Engineer: A methionine sits in a loop beside the helices of this site, on an LprI family lysozyme inhibitor from Pseudomonadota.

The target sequence is MKRLLWLLLMASSSSMALDCNNATTTLDMNECAAQEQQVVEARLNEVYRNVMKHLEGNEDHYPEVRAKLLEGQRAWIKFREADCEAQYILHQDGTMRNLVHIGCMQSHAEQRIKSLQAFIGSD

The starting minibinder is VSDETVEEIEAMTEEAKKSKAGAIEMFFALLKFYNEKRLEGKLTPEQAKRIVKALKELDAVIAAH

Predicted structure:
Amino acid sequence: MKRLLWLLLMASSSSMALDCNNATTTLDMNECAAQEQQVVEARLNEVYRNVMKHLEGNEDHYPEVRAKLLEGQRAWIKFREADCEAQYILHQDGTMRNLVHIGCMQSHAEQRIKSLQAFIGSD
Amino acid sequence: VSDETVEEIEAMTEEAKKSKAGAIEMFFALLKFYNEKRLEGKLTPEQAKRIVKALKELDAVIAAH
């Protein structure tokens, strides 16, 4: 019982021991890229929430600004999805096609972060 | 971007293709550059075609090793 439990824990740790400084298999490269994209996506969500919180102030036009910003964010999500699918299809015969999609999603998020930050700081 | 920058990218791609590690490193860097400049509208159609070709050549090297 204890020996089998230790073996299962060791195997799980080994199978989860990802070294992104030395990722050379397609599986590991995809996992590393996905981890970085998740960090950038979390940052995007944080920046978006901060802009929406700023717009909860007492200015008379803020409710309408929030409504249009939400509409714009939803449209941008759809645009990113379509753009990155097109990039994926362009590279569909390659082994790196998932990295193409992940990298596309991340670059869109990085650009959107800059745009949203400029919204807060441009006044 | 300048055509000189794209020429430099193509030269860097030929050097990177000499090893799997070089091809991987160049693929990540070039993919990021491509998406950034494409989304900023800073690539002509011909420049984009050359960079996409380079990305596919790097993919082929990575897949072969």

How do they meet?

Analyst: That methionine, target M96, touches binder F27, D59 and I62. The binder's second helix runs along the target's helices, while its third meets target L90, H91 and the loop. All structures and binding outcomes here are computed predictions, not measurements.

Engineer: What does the binder mutation V6→I do?

Analyst: It ranks about level with the start, which stays the current lead. This first-helix position makes no steady target contact with either side chain.

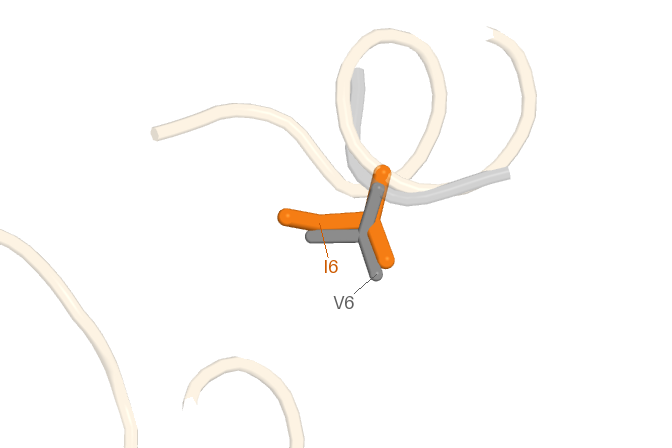
V6→I has no target residue close enough to draw; close-ups show old side chains in gray, new ones in orange and target residues in blue. Throughout, dashed lines are the polar contacts of just the one model drawn; a bond that most other predictions lack is treated as absent in the text.

Engineer: And F28→L, in the second helix?

Analyst: It comes out ahead in the prediction and becomes the current lead. Phenylalanine touches target M29 and L99, while leucine keeps only L99. The smaller hydrophobic side chain may fit more easily, though the contacts alone don't explain the gain.

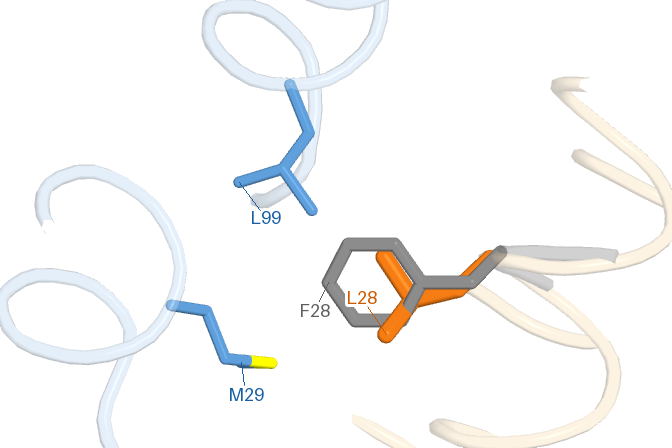
F28→L beside target M29 and L99.

Engineer: How does A63→R fare, in the third helix?

Analyst: It scores far below the current lead. Both residues touch target T95, but with arginine the binder shifts, and its Y34 loses a hydrogen bond to target Q87. A long, charged side chain may be hard to accommodate against the loop.

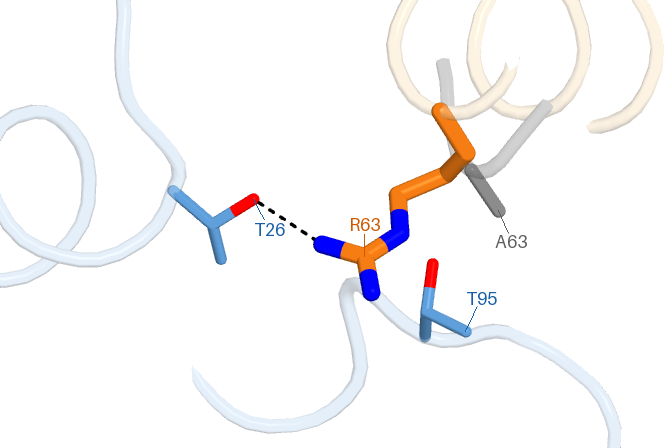
A63→R with target T26 and T95.

Engineer: What about D59→L, on the same helix?

Analyst: That ranks far worse. Aspartate hydrogen-bonds to target T95 and to the backbone of T95 and M96. Leucine still touches both residues but cannot form those bonds, probably leaving the loop's polar groups without a partner.

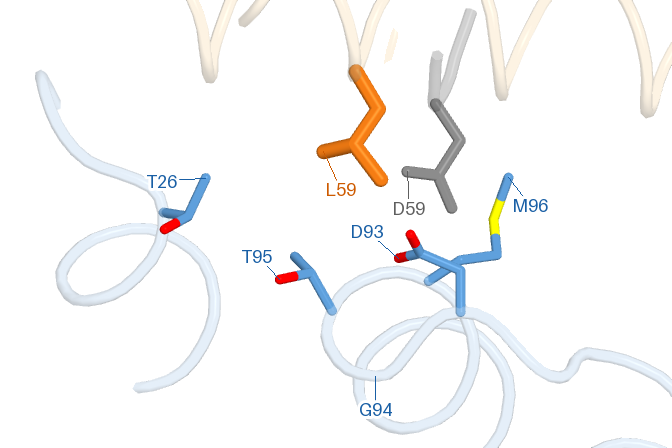
D59→L at the target loop from D93 to M96.

Engineer: And N35→L, back in the second helix?

Analyst: The prediction is roughly unchanged, so the mutation isn't kept. Asparagine rests against target S107, whereas leucine lies against G103 and C104. One contact patch seems to substitute for the other.

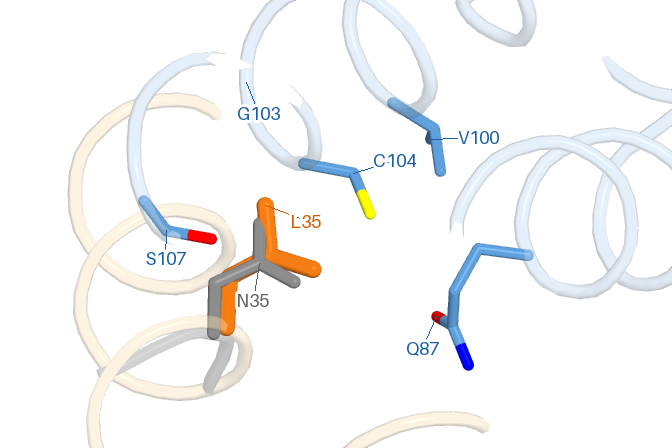
N35→L near target G103, C104 and S107.

Engineer: What happens with K20→R?

Analyst: It scores above the current lead and takes its place, carrying L28 along. Both residues hydrogen-bond from the second helix to the backbone of target T24, though lysine's additional packing there disappears. Arginine might offer better bonding geometry, but the contacts show no clear reason for the improvement.

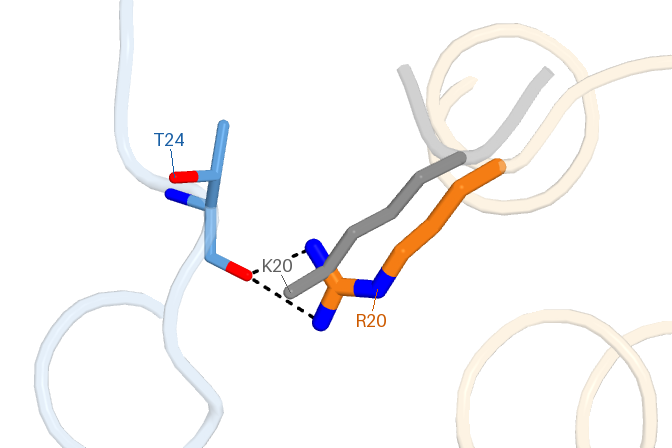
K20→R beside target T24.

Engineer: How about R38→E?

Analyst: It comes out far behind in the prediction, with no reliable placement for the binder. This second-helix arginine forms a salt bridge with target D83 and leans on Q87. Glutamate would bring a negative charge toward another, which probably repels it.

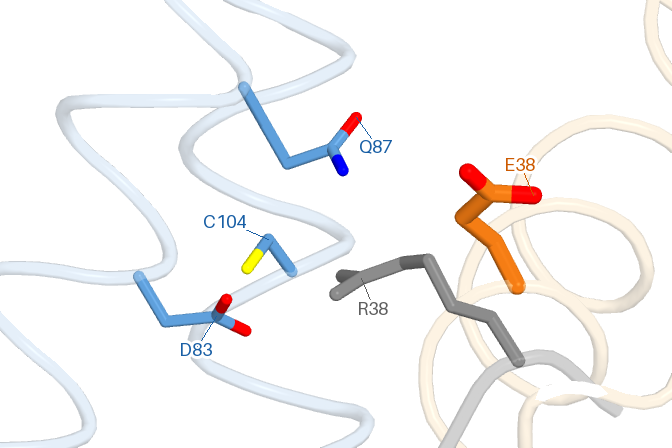
R38→E with target D83, Q87 and C104.

Engineer: And its neighbor, L39→N?

Analyst: This candidate also ranks far worse, and its docking is uncertain. Leucine nestles against target S107 and H108, with a backbone hydrogen bond involving Q111. Polar asparagine presumably makes a poor substitute for that hydrophobic packing.

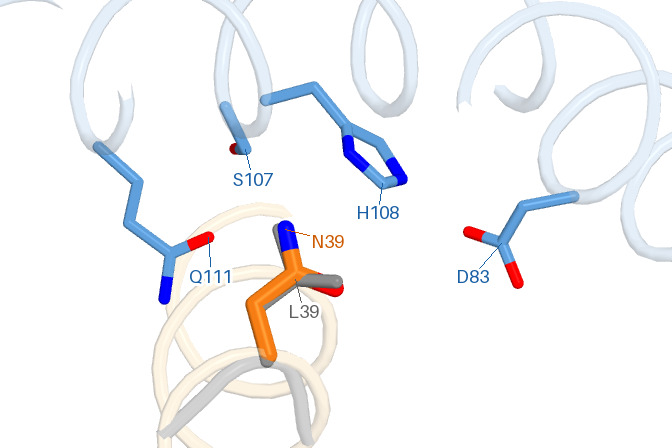
L39→N near target S107, H108 and Q111.

Engineer: What does L55→G do in the third helix?

Analyst: It scores far below the current lead. Leucine's contact with target H91 goes, and glycine only grazes M96. The salt bridge from binder K32 to target E110 disappears too. Glycine likely leaves a gap and may loosen the helix.

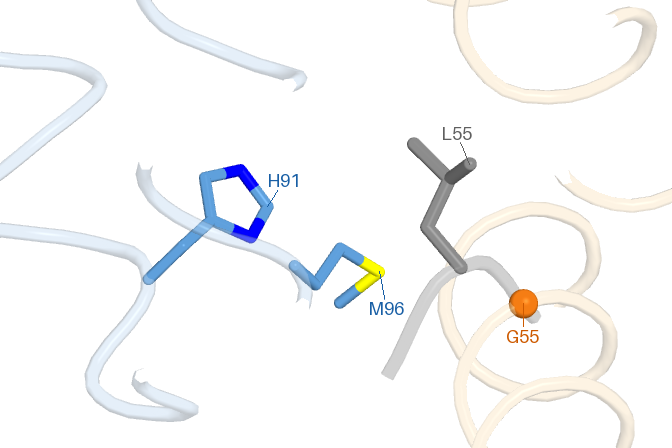
L55→G with target H91 and M96.

Engineer: And L39→K?

Analyst: It falls far behind in the prediction, leaving no trustworthy arrangement to inspect. Lysine is long enough to reach where leucine meets target S107 and H108, but it is charged. Together with asparagine, it suggests that this spot prefers a nonpolar side chain.

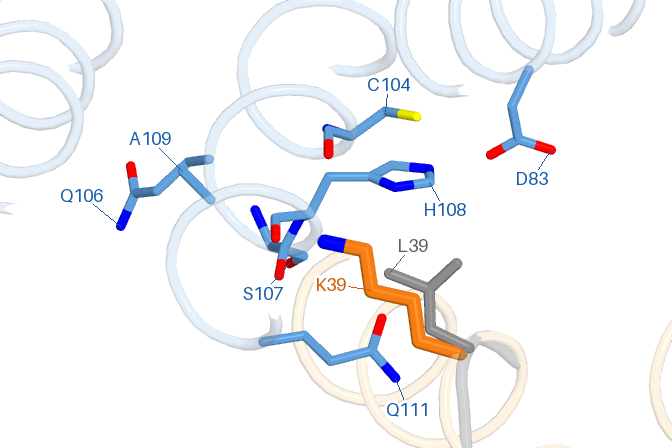
L39→K near target S107, H108 and Q111.

Engineer: How does D59→E compare?

Analyst: It ranks far worse. Glutamate keeps the charge and the bonds to the backbone of target T95 and M96, but loses the other hydrogen bond to T95. Binder L55 and K56 also lose their respective links to target H91 and L90. The extra carbon may push the third helix out of position.

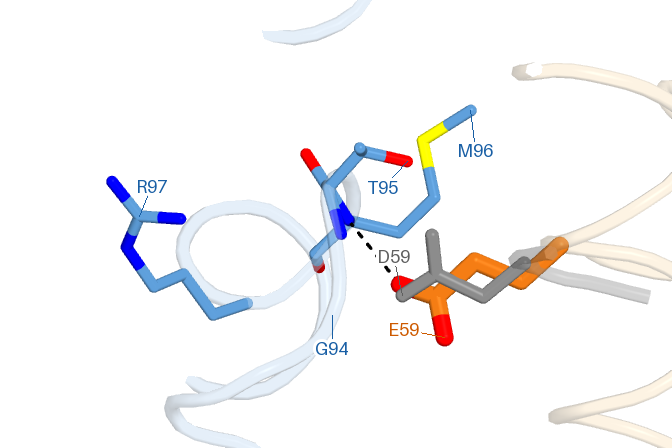
D59→E beside target G94, T95, M96 and R97.

Engineer: What about L31→V, in the second helix?

Analyst: The candidate scores far below the current lead. Leucine sits against target V100, while valine just brushes L99, V100 and G103. It is probably too short to fill the space.

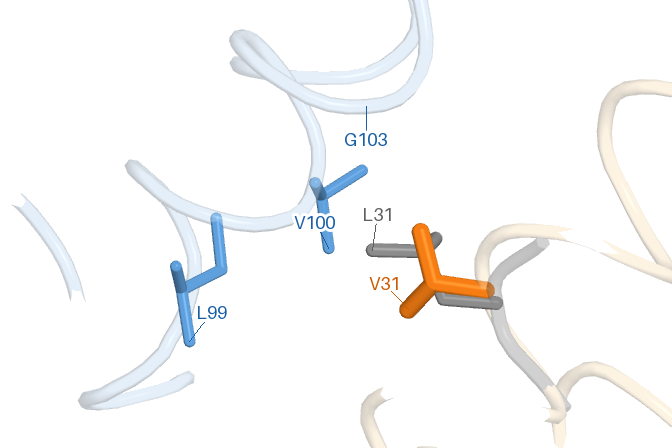
L31→V with target L99, V100 and G103.

Engineer: And R38→A?

Analyst: It comes out far behind in the prediction, without a dependable binding position. Alanine can neither pair with target D83 nor reach far toward Q87. Since it adds no negative charge, losing arginine's interactions appears to be damaging in itself.

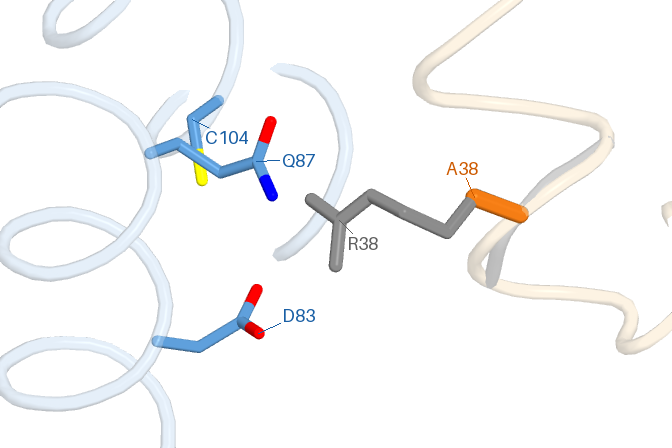
R38→A with target D83, Q87 and C104.

Engineer: What does L31→I give?

Analyst: It ranks far worse. Isoleucine touches target L99 as well as V100, but the binder moves and loses its salt bridge to target E110. Like valine, isoleucine branches next to the backbone, so leucine's shape seems to matter as well as its size.

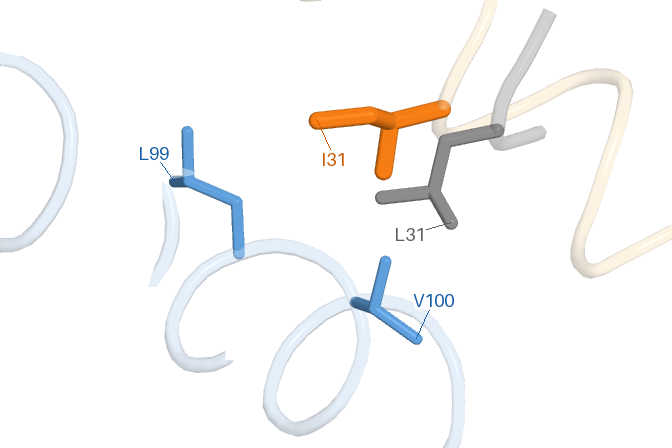
L31→I beside target L99 and V100.

Engineer: How does K56→N do?

Analyst: It scores below the current lead, by a plain but not large margin. Lysine reaches from the third helix to hydrogen-bond with the backbone of target L90 and lie along H91. Asparagine, probably too short, loses the bond and only skims H91.

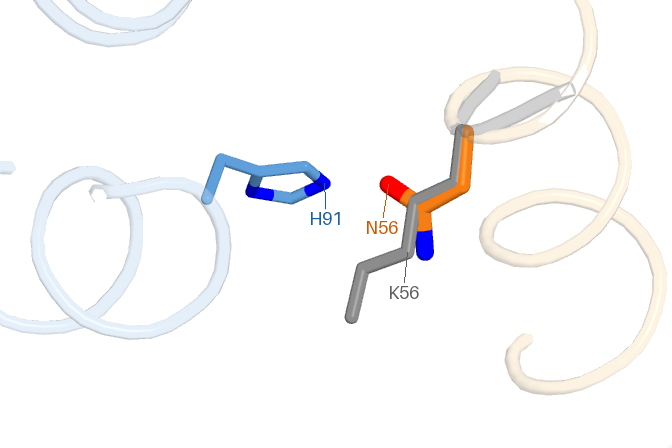
K56→N beside target H91.

Engineer: And R20→Y?

Analyst: The two rank about the same, so arginine stays. Tyrosine preserves the hydrogen bond to the backbone of target T24 and adds packing against that residue. A positive charge seems unnecessary here.

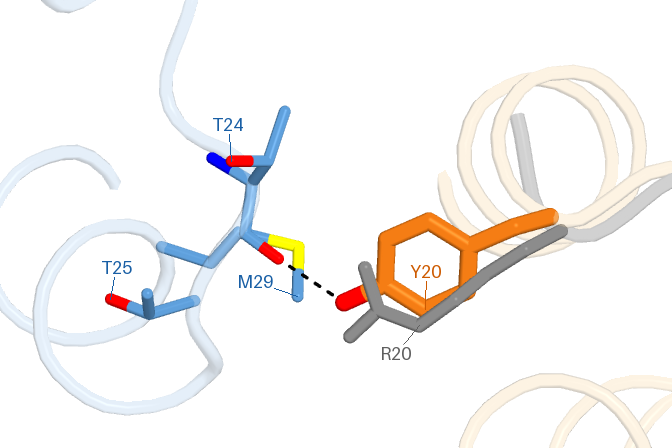
R20→Y with target T24, T25 and M29.

Engineer: What happens with R38→L?

Analyst: It ranks far worse, and the binder cannot be placed with confidence. Leucine offers bulk that might meet target Q87, but no charge for D83. All the replacements tried here remove that salt bridge, which makes its loss a likely shared cause.

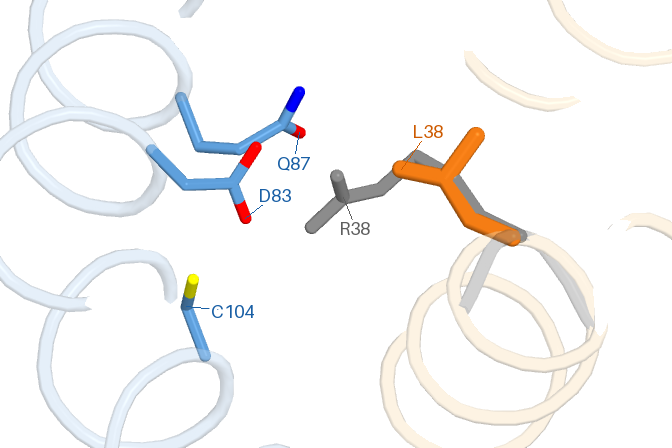
R38→L with target D83, Q87 and C104.

Engineer: And D59→N?

Analyst: It comes out far behind in the prediction. Asparagine hydrogen-bonds to target D93 and T95 and still touches M96, but aspartate's bonds to the T95 and M96 backbone vanish. Taken with leucine and glutamate, this suggests that the loop needs both aspartate's carboxylate and its short reach.

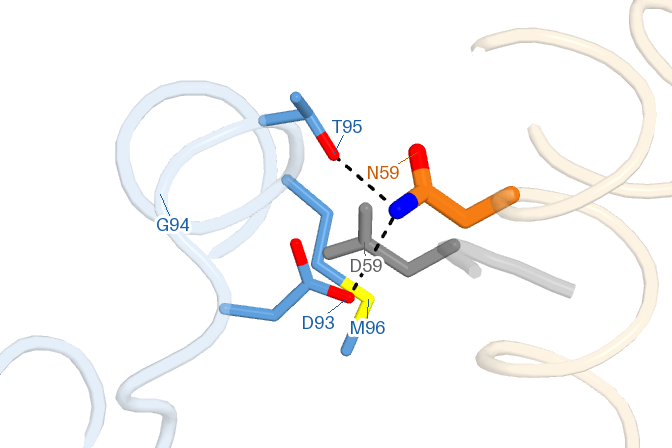
D59→N at the target loop from D93 to M96.

Engineer: What about A63→N?

Analyst: It scores plainly below the current lead. Contact with target T95 persists, and binder F27 gains contact with target L99, so the contacts don't explain the drop. As with arginine, a larger polar residue may suit this spot less than alanine.

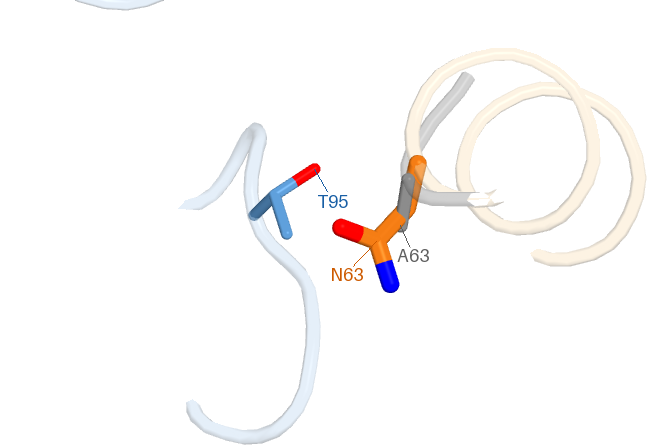
A63→N beside target T95.

Engineer: Which design is best overall?

Analyst: The one carrying F28→L + K20→R. It ranks far better than the start, and its predicted interface is confident.

Its sequence is VSDETVEEIEAMTEEAKKSRAGAIEMFLALLKFYNEKRLEGKLTPEQAKRIVKALKELDAVIAAH

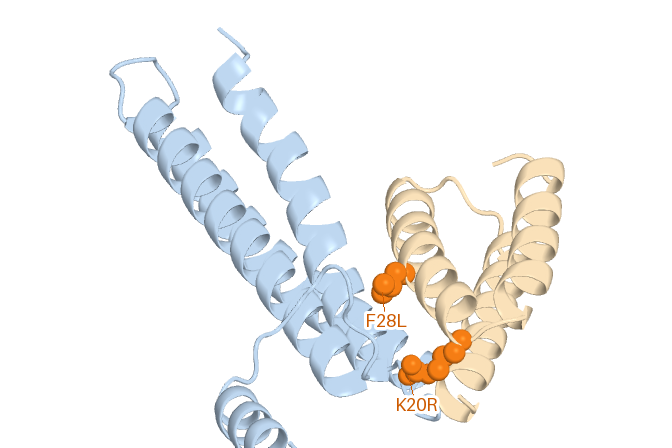
The final complex, with the target pale blue, the binder pale orange and the side chains changed from the start as orange spheres.

Engineer: What does this target want from a binder?

Analyst: The predictions favor arginine at binder position 38, facing target D83, and aspartate at 59, bonding to the T95 and M96 loop. They favor leucine at 31 against target V100, at 39 against S107 and H108, and at 55 against H91, although only glycine is compared there.

Around these, they prefer a long lysine at binder position 56 to reach the target L90 backbone, a small alanine at 63, and leucine over phenylalanine at 28. Position 20 does well with arginine or tyrosine bonding to target T24, while 6 and 35 tolerate the swaps tried.

The changes to avoid are removing the charge pair at 38, putting polar residues at 39, stripping the side chain from 55 and enlarging 63. Even close substitutes, such as isoleucine at 31 or glutamate and asparagine at 59, are predicted to bind much less well.